Q: What is the target, and what is the starting design?

A: The target is a DUF3024 domain-containing protein from Flavilitoribacter nigricans, possibly just one domain of it. The design is a 94-residue minibinder. All structures and changes in binding here are predicted, not measured.

Target: MLEKVAQIFKLQHRNQHLYVMEEKQALAKARYYAMEYVEENRPPLHLRDKVDLGFSLDNRELRIFEIRPVYNDPEIKIESDVARAKYIKSRDIWKVYWKRANGNWEPYRPGGDSEVDDITEFFSLLDEDKYGAFWG

Starting binder: MGLVDYEIEYAKLRFLNMFRKRFEKHRVPEEVQREFVEYIRRVQDEYAAELKRRRGGSGELTEAEYEEFKRFVFGEFKREVDELLEEYVRRARR

Computed backbone of the complex, before any changes:
Amino acid sequence: MLEKVAQIFKLQHRNQHLYVMEEKQALAKARYYAMEYVEENRPPLHLRDKVDLGFSLDNRELRIFEIRPVYNDPEIKIESDVARAKYIKSRDIWKVYWKRANGNWEPYRPGGDSEVDDITEFFSLLDEDKYGAFWG
Amino acid sequence: MGLVDYEIEYAKLRFLNMFRKRFEKHRVPEEVQREFVEYIRRVQDEYAAELKRRRGGSGELTEAEYEEFKRFVFGEFKREVDELLEEYVRRARR
């Protein structure tokens, strides 16, 4: 009885560790490539007080956004979302979203599937922008 | 204020960056890259100038004209450049 319970607990604990490690690796990779993407794609220094590029990674969601000052106060910045990628822990994949003109987020399905296994594929979709959904 | 001019410059740079990465992916020779870049800049500059001419104006594009510029550049024009690059890649493989 007690030995079986201990074995079940060890197996459940190990599976938990595997998911935690996969998530940590996926999020760390996402942060690294998002930093690289922003650095490669942000405007030159003389434009950055008027328009800039940024990212955030919170709650397993990567956001890519543009940064602009409010019209009446250059010290107040607002974010305009470009794209989102949500990490799906149980499947170790990212789900990609784009923002419609009406402000609603929708799954991005360039070939019928909104999922990517690797976050670098997400950035390739942003660079391709086949339908002008992200940058147009 | 000149905010629209900054947005246009940013949009042009963003567009070129998208193709620079495609040039790297397909190992496009530098001379050919320069031809694409020159074509891109020429068409984008002429479209912006045409938007101004339609209203008989000068100076900066209006916000509405900037939105039209963006729709053209990241829509129809991007598709044209995509097709040109795809054709180049096909011919280079043959």

Q: How does the binder sit?

A: Its first helix makes most of the contacts. Binder Tyr6, Tyr10 and Leu13 cover a patch formed by target Pro43, Pro44, Leu47, Lys50 and Val51. Further along, binder Asn17 hydrogen-bonds to target Glu40 and Asn41, and binder Arg14 and Met18 rest on target Trp135. From the third helix, Phe74 lies against target Trp135 and Gly136, while Lys78 reaches target Glu128 and Asp129.

Q: What happens with leucine 3 to arginine and tyrosine 10 to methionine in the binder?

A: Predicted binding is much weaker. Binder Tyr10 lies against target Pro43 and Val51 and hydrogen-bonds to Glu66, whereas methionine meets Arg68 in a shifted pose. In the binder's opening loop, Leu3 only grazes target Lys50, while arginine rests on target Tyr71 and makes a backbone hydrogen bond with it. Losing the ring may unseat the helix, though the two mutations are not separated.

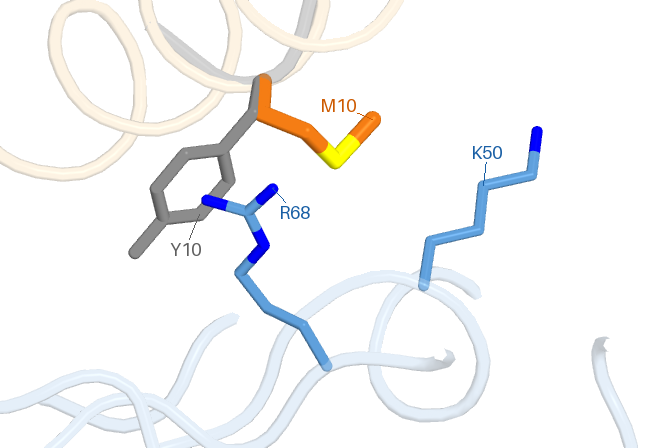
Tyrosine 10 to methionine near target Lys50 and Arg68, with the old binder laid onto the new pose, the old side chain gray, the new one orange and target residues blue. These views use one predicted model apiece and draw its polar contacts as dashes; a bond that most other predictions lack is treated as absent in the text.

Q: And glutamate 7 to proline with serine 58 to glycine?

A: This variant ranks better and becomes the parent sequence. Binder Glu7 gives up a salt bridge to target Arg68, and proline just brushes target Val51. Binder Glu67 and Lys70 now pair with target Arg68 and Glu66, while binder Tyr10 moves its hydrogen bond from Glu66 to the target's Asn41 backbone. Proline is often tolerated near the start of a helix and may help seat this one, but loop position 58, which makes no steady contact, could also contribute.

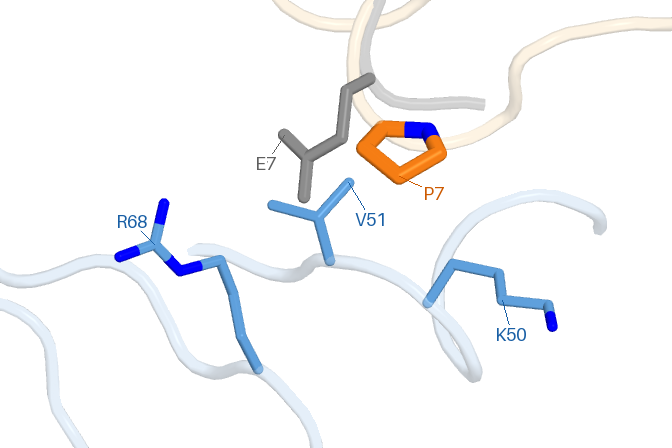
Glutamate 7 to proline, with target Lys50, Val51 and Arg68.

Q: How does glutamate 9 to aspartate fare alongside tyrosine 10 to methionine?

A: The calculation strongly disfavors the pair. The shorter Asp9 loses the binder's contact there with target Leu47. Met10 keeps target Pro43 and Val51 but loses Arg42 and the hydrogen bond to the Asn41 backbone, and binder Leu13 and Arg14 lose contacts too. Methionine plausibly supplies nonpolar bulk without the flat ring and hydroxyl that position the helix.

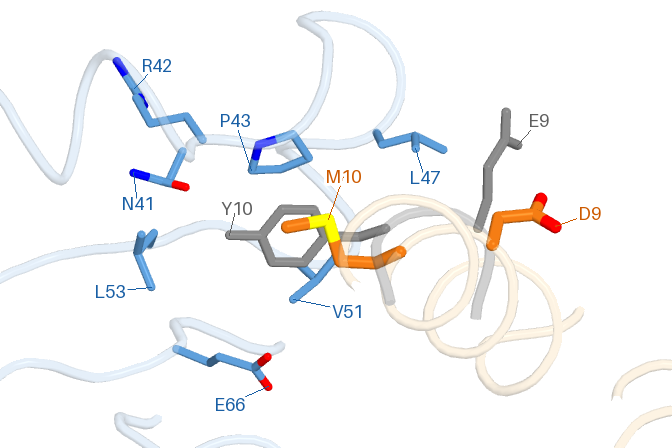
Tyrosine 10 to methionine and glutamate 9 to aspartate, with target residues including Asn41, Pro43, Leu47 and Val51.

Q: What about threonine 62 to valine?

A: It is predicted to be helpful and joins the parent sequence. Neither side chain at this binder loop position holds a steady target contact. Elsewhere, binder Pro7 settles against target Arg68 and binder Asn17 hydrogen-bonds to target Asn41, while the salt bridges from binder Glu67 and Lys70 disappear. The effect seems indirect, and the contacts do not explain it.

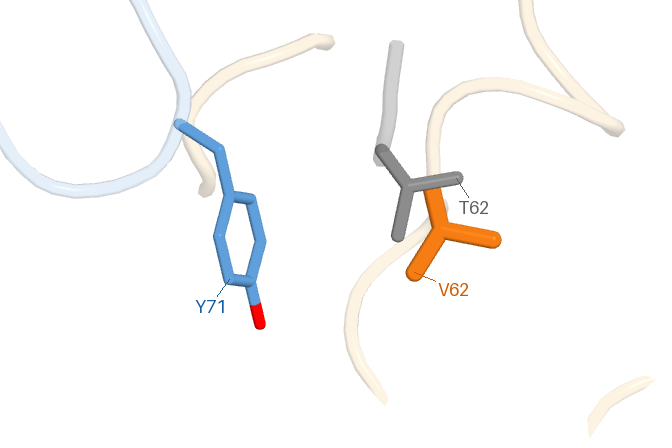
Threonine 62 to valine, with target Tyr71.

Q: Suppose arginine 41 goes to lysine and alanine 92 to methionine?

A: The variant ranks about the same, so the parent sequence stays. These positions, in the binder's second and third helices, make no steady target contact before or after.

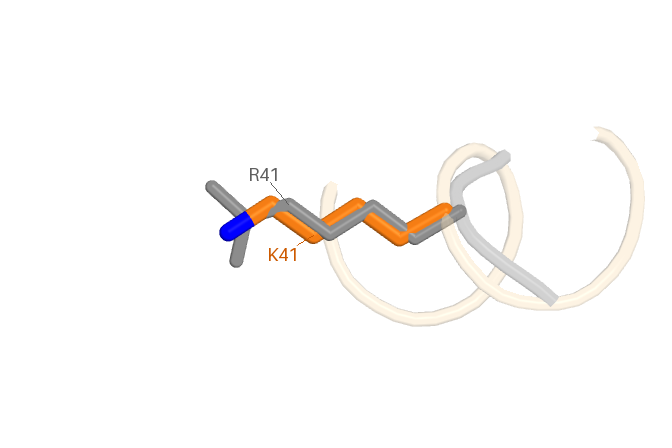
Arginine 41 to lysine, with no target residue close enough to draw.

Q: What does alanine 48 to isoleucine do?

A: It is predicted to be harmless, with no gain, and is not kept. The larger side chain on the binder's second helix finds no target partner, and binder Pro7 loses its contact with target Val51 at no apparent cost.

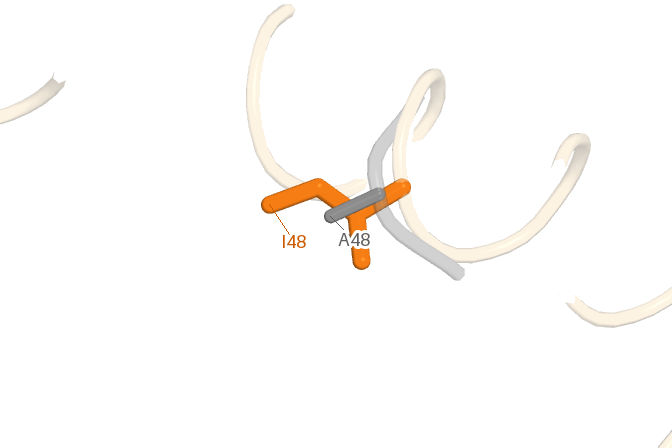
Alanine 48 to isoleucine, with no target residue within drawing range.

Q: And alanine 92 to methionine alone?

A: Predicted binding is essentially unchanged. Near the end of the binder's last helix, even the longer methionine makes no steady target contact, and alanine stays.

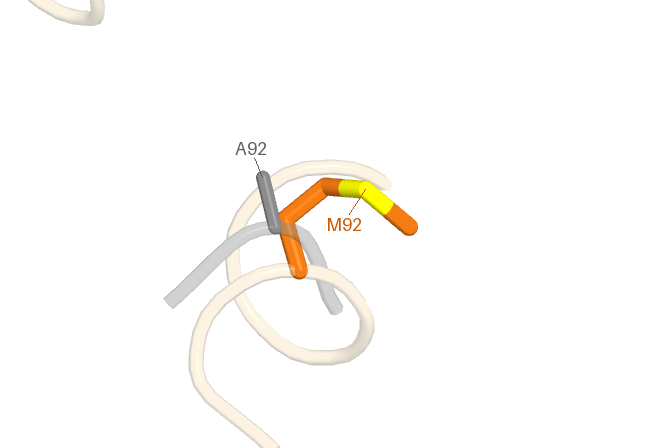
Alanine 92 to methionine, with no target residue near enough to show.

Q: What comes of lysine 21 to asparagine?

A: The calculation is indifferent, and lysine remains. Binder Lys21, in the first helix, forms salt bridges with target Glu40 and Asp127, and asparagine loses them. Such pairs may be worth little when charged groups must give up water to form them. Binder Met18 also moves from target Asp127 to Trp135, which might compensate.

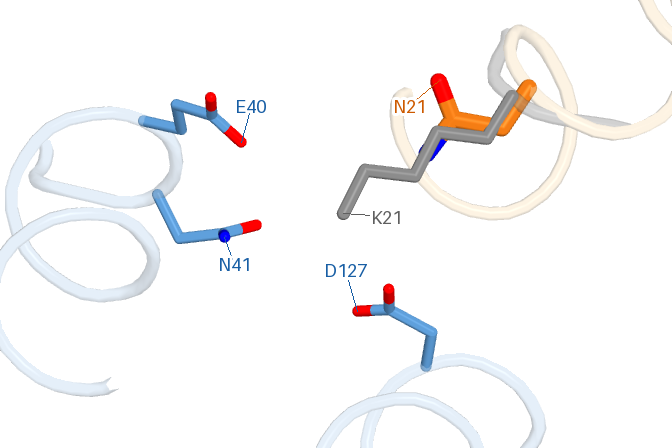
Lysine 21 to asparagine, with target Glu40, Asn41 and Asp127.

Q: How about tyrosine 6 to tryptophan with arginine 14 to asparagine?

A: Together they are predicted to destabilize the complex greatly. Binder Trp6 rests on target Lys50 just as tyrosine does. Binder Arg14, however, hydrogen-bonds to target Tyr37 and Asn41 while lying against Trp135, and asparagine scarcely reaches the latter two. Binder Tyr10 also loses its hydrogen bond. The shorter side chain at 14 is the likelier cause, since arginine can both cover an aromatic ring and donate hydrogen bonds.

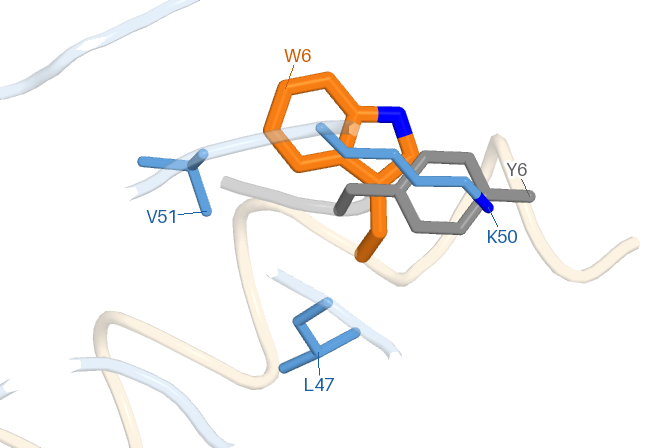
Tyrosine 6 to tryptophan, with target Leu47, Lys50 and Val51.

Q: What if proline 7 goes to glutamate and tyrosine 10 to arginine?

A: The variant ranks far worse. The parent's Pro7 touches target Val51 and Arg68, and its Tyr10 covers target Arg42, Pro43 and Val51. The variant cannot be placed reliably, so its contacts are unknown. The starting design docks with Glu7, which points to Arg10, a charge on a largely nonpolar patch, as the probable trouble.

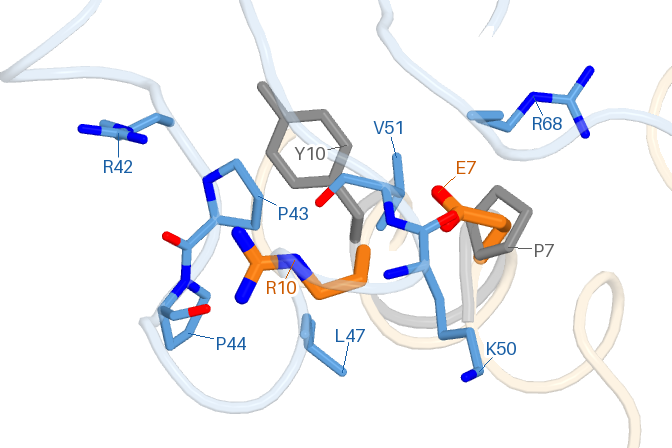
Tyrosine 10 to arginine and proline 7 to glutamate, laid onto the earlier design's pose, with target residues including Arg42, Pro43, Val51 and Arg68.

Q: What is the effect of lysine 78 to valine?

A: Predicted binding is weaker. From the binder's third helix, Lys78 lies along target Asp129 and hydrogen-bonds to the backbone of Glu128 and Asp129. Valine is short, has no side-chain donor and loses these contacts. With only one mutation involved, this is good evidence that the lysine contributes.

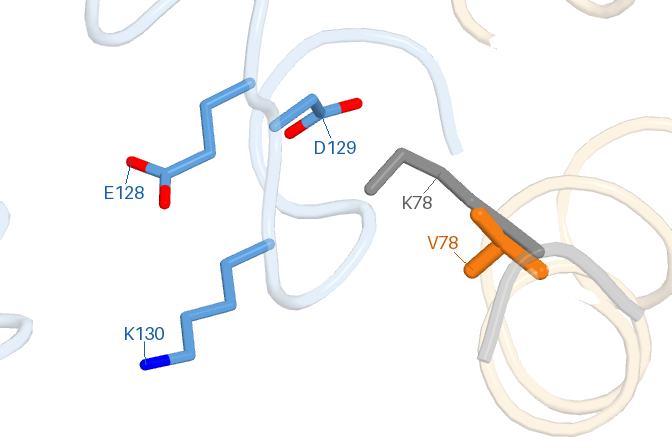
Lysine 78 to valine, with target Glu128, Asp129 and Lys130.

Q: And arginine 14 to phenylalanine with arginine 22 to asparagine?

A: This pair is heavily disfavored by the calculation. Binder Phe14 still lies against target Trp135 and Asn41 but cannot make arginine's hydrogen bonds to Tyr37 and Asn41. Further along the binder's first helix, Asn22 loses arginine's hydrogen bonds to the backbone of target Asp127 and Glu128. Either loss could matter, and both remove positive charge facing an acidic surface.

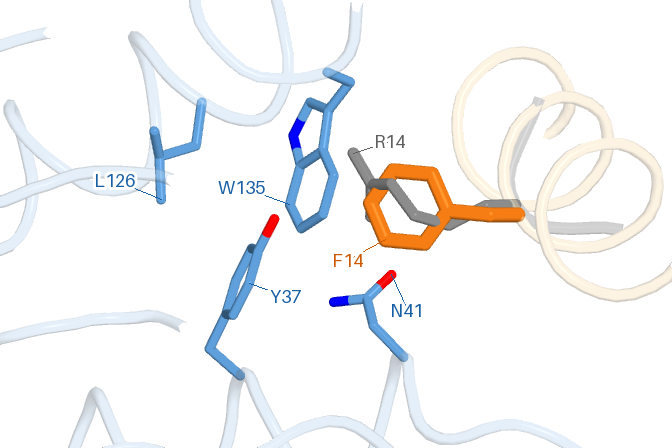
Arginine 14 to phenylalanine, with target Tyr37, Asn41, Leu126 and Trp135.

Q: What about arginine 41 to lysine by itself?

A: The ranking hardly moves, and arginine stays. The mutation preserves the charge at a binder position with no steady target contact.

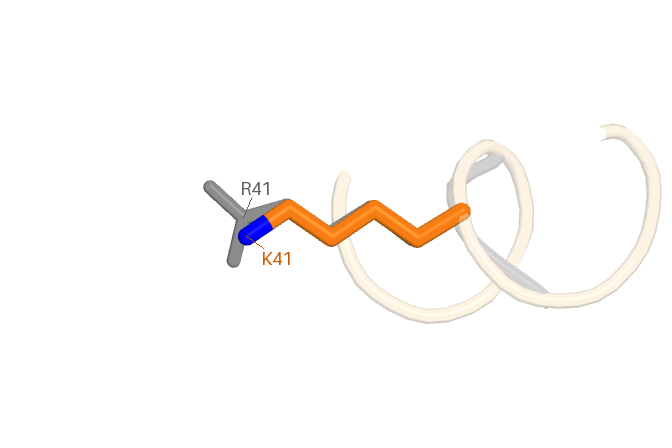
Arginine 41 to lysine, with no target residue close enough to appear.

Q: How do lysine 25 to arginine and phenylalanine 74 to tyrosine fare?

A: They are predicted to stabilize the complex, and both enter the parent sequence. In the binder's first helix, Lys25 has no steady partner, whereas arginine forms a salt bridge with target Glu128, as binder Arg22 now does too. Binder Tyr74 keeps phenylalanine's contacts with target Trp135 and Gly136. The added charge pairing is a plausible explanation, but neither mutation is tested alone.

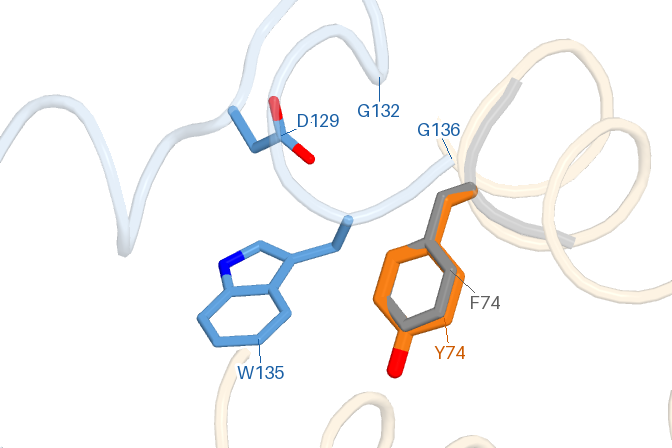
Phenylalanine 74 to tyrosine, with target Asp129, Gly132, Trp135 and Gly136.

Q: What follows from arginine 25 to methionine with tyrosine 74 to arginine?

A: Predicted binding becomes far weaker. Binder Met25 loses the salt bridge to target Glu128. Binder Arg74 still touches target Trp135 and Gly136 and adds a salt bridge to Asp129, but binder Met18 and Lys21 lose contacts with target Asp127. The new charge pair apparently cannot make up for the combined losses, which may include the fit of an aromatic ring at 74.

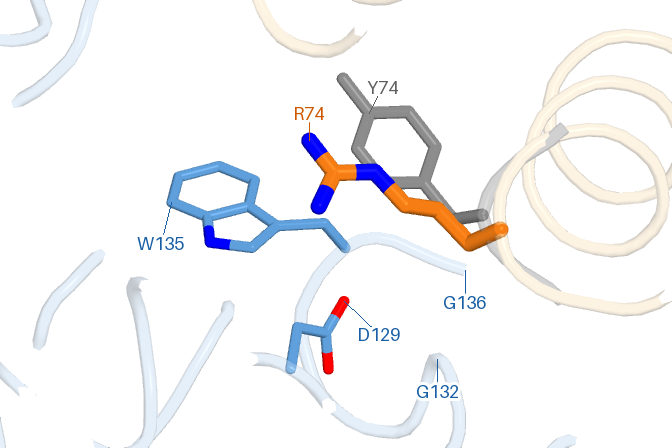
Tyrosine 74 to arginine, with target Asp129, Gly132, Trp135 and Gly136.

Q: And asparagine 17 to phenylalanine with tyrosine 66 to valine?

A: That combination is predicted to be very harmful. Binder Asn17 hydrogen-bonds to target Asn41 and the Glu40 backbone, while phenylalanine merely leans on Glu40. In the binder's third helix, Tyr66 hydrogen-bonds to target Glu66 and lies against target Arg68, which valine hardly reaches. Both mutations put nonpolar groups opposite polar partners, and their shares of the loss cannot be separated.

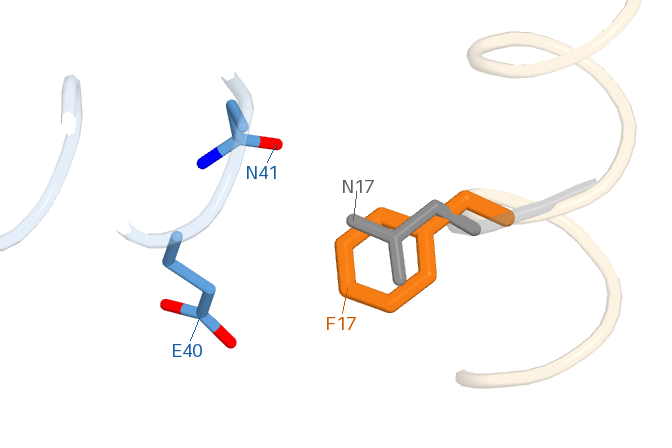
Asparagine 17 to phenylalanine, with target Glu40 and Asn41.

Q: What happens with lysine 70 to arginine and lysine 78 to arginine?

A: The variant ranks worse and is not kept. Binder Arg70 touches target Gly136 as lysine does. Binder Arg78 retains the hydrogen bonds to the backbone of target Glu128 and Asp129 but no longer lies along Asp129. Elsewhere, binder Tyr10 loses contact with target Arg42, and binder Arg14 loses a salt bridge to target Glu66. The broader arginine tips may nudge the interface, despite carrying the same charge.

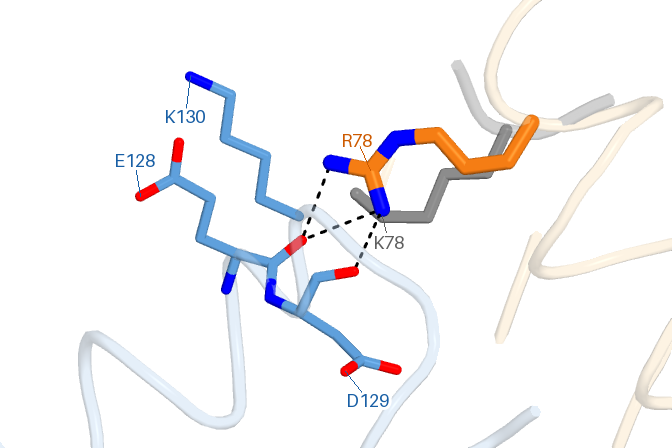
Lysine 78 to arginine, with target Glu128, Asp129 and Lys130.

Q: Which design is best overall?

A: It carries glutamate 7 to proline, lysine 25 to arginine, serine 58 to glycine, threonine 62 to valine and phenylalanine 74 to tyrosine. It ranks far better than the start and its interface is confidently predicted, although whether it really binds is unknown.

Final binder: MGLVDYPIEYAKLRFLNMFRKRFERHRVPEEVQREFVEYIRRVQDEYAAELKRRRGGGGELVEAEYEEFKRFVYGEFKREVDELLEEYVRRARR

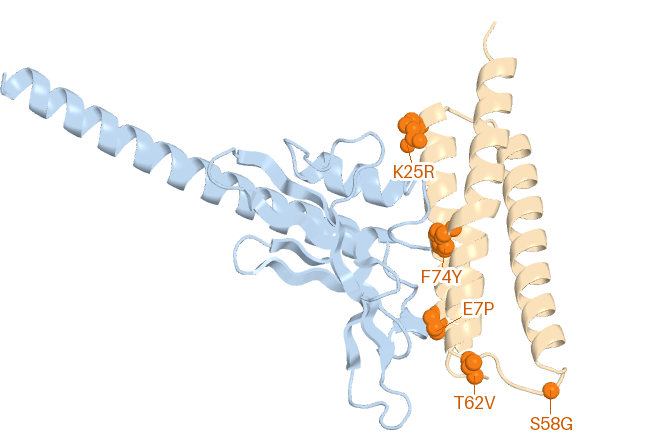
The whole final complex, with the target pale blue, the binder pale orange and side chains that differ from the start as orange spheres.

Q: What does this target want from a binder?

A: In the binder's first helix, the predictions favor tyrosine at 10 over target Arg42, Pro43 and Val51, arginine at 14 against target Trp135, and asparagine at 17 bonding to target Glu40 and Asn41. In the third helix, they favor tyrosine at 66 beside target Glu66 and Arg68, and an aromatic ring at 74 on target Trp135 and Gly136. The target's acidic stretch from Asp127 to Asp129 appears to want long, positive donors, namely binder Arg22, Arg25 and Lys78. Of these preferences, only Lys78 is tested alone, and the rest are inferred from paired mutations.

The calculation also favors valine at binder position 62, and Pro7 together with Gly58. It tolerates the mutations tried at binder positions 21, 41, 48 and 92. It argues against removing the rings at 10, 66 and 74, replacing hydrogen-bonding side chains with short or nonpolar ones at 14, 17, 22 and 78, and assuming that arginine can always stand in for lysine.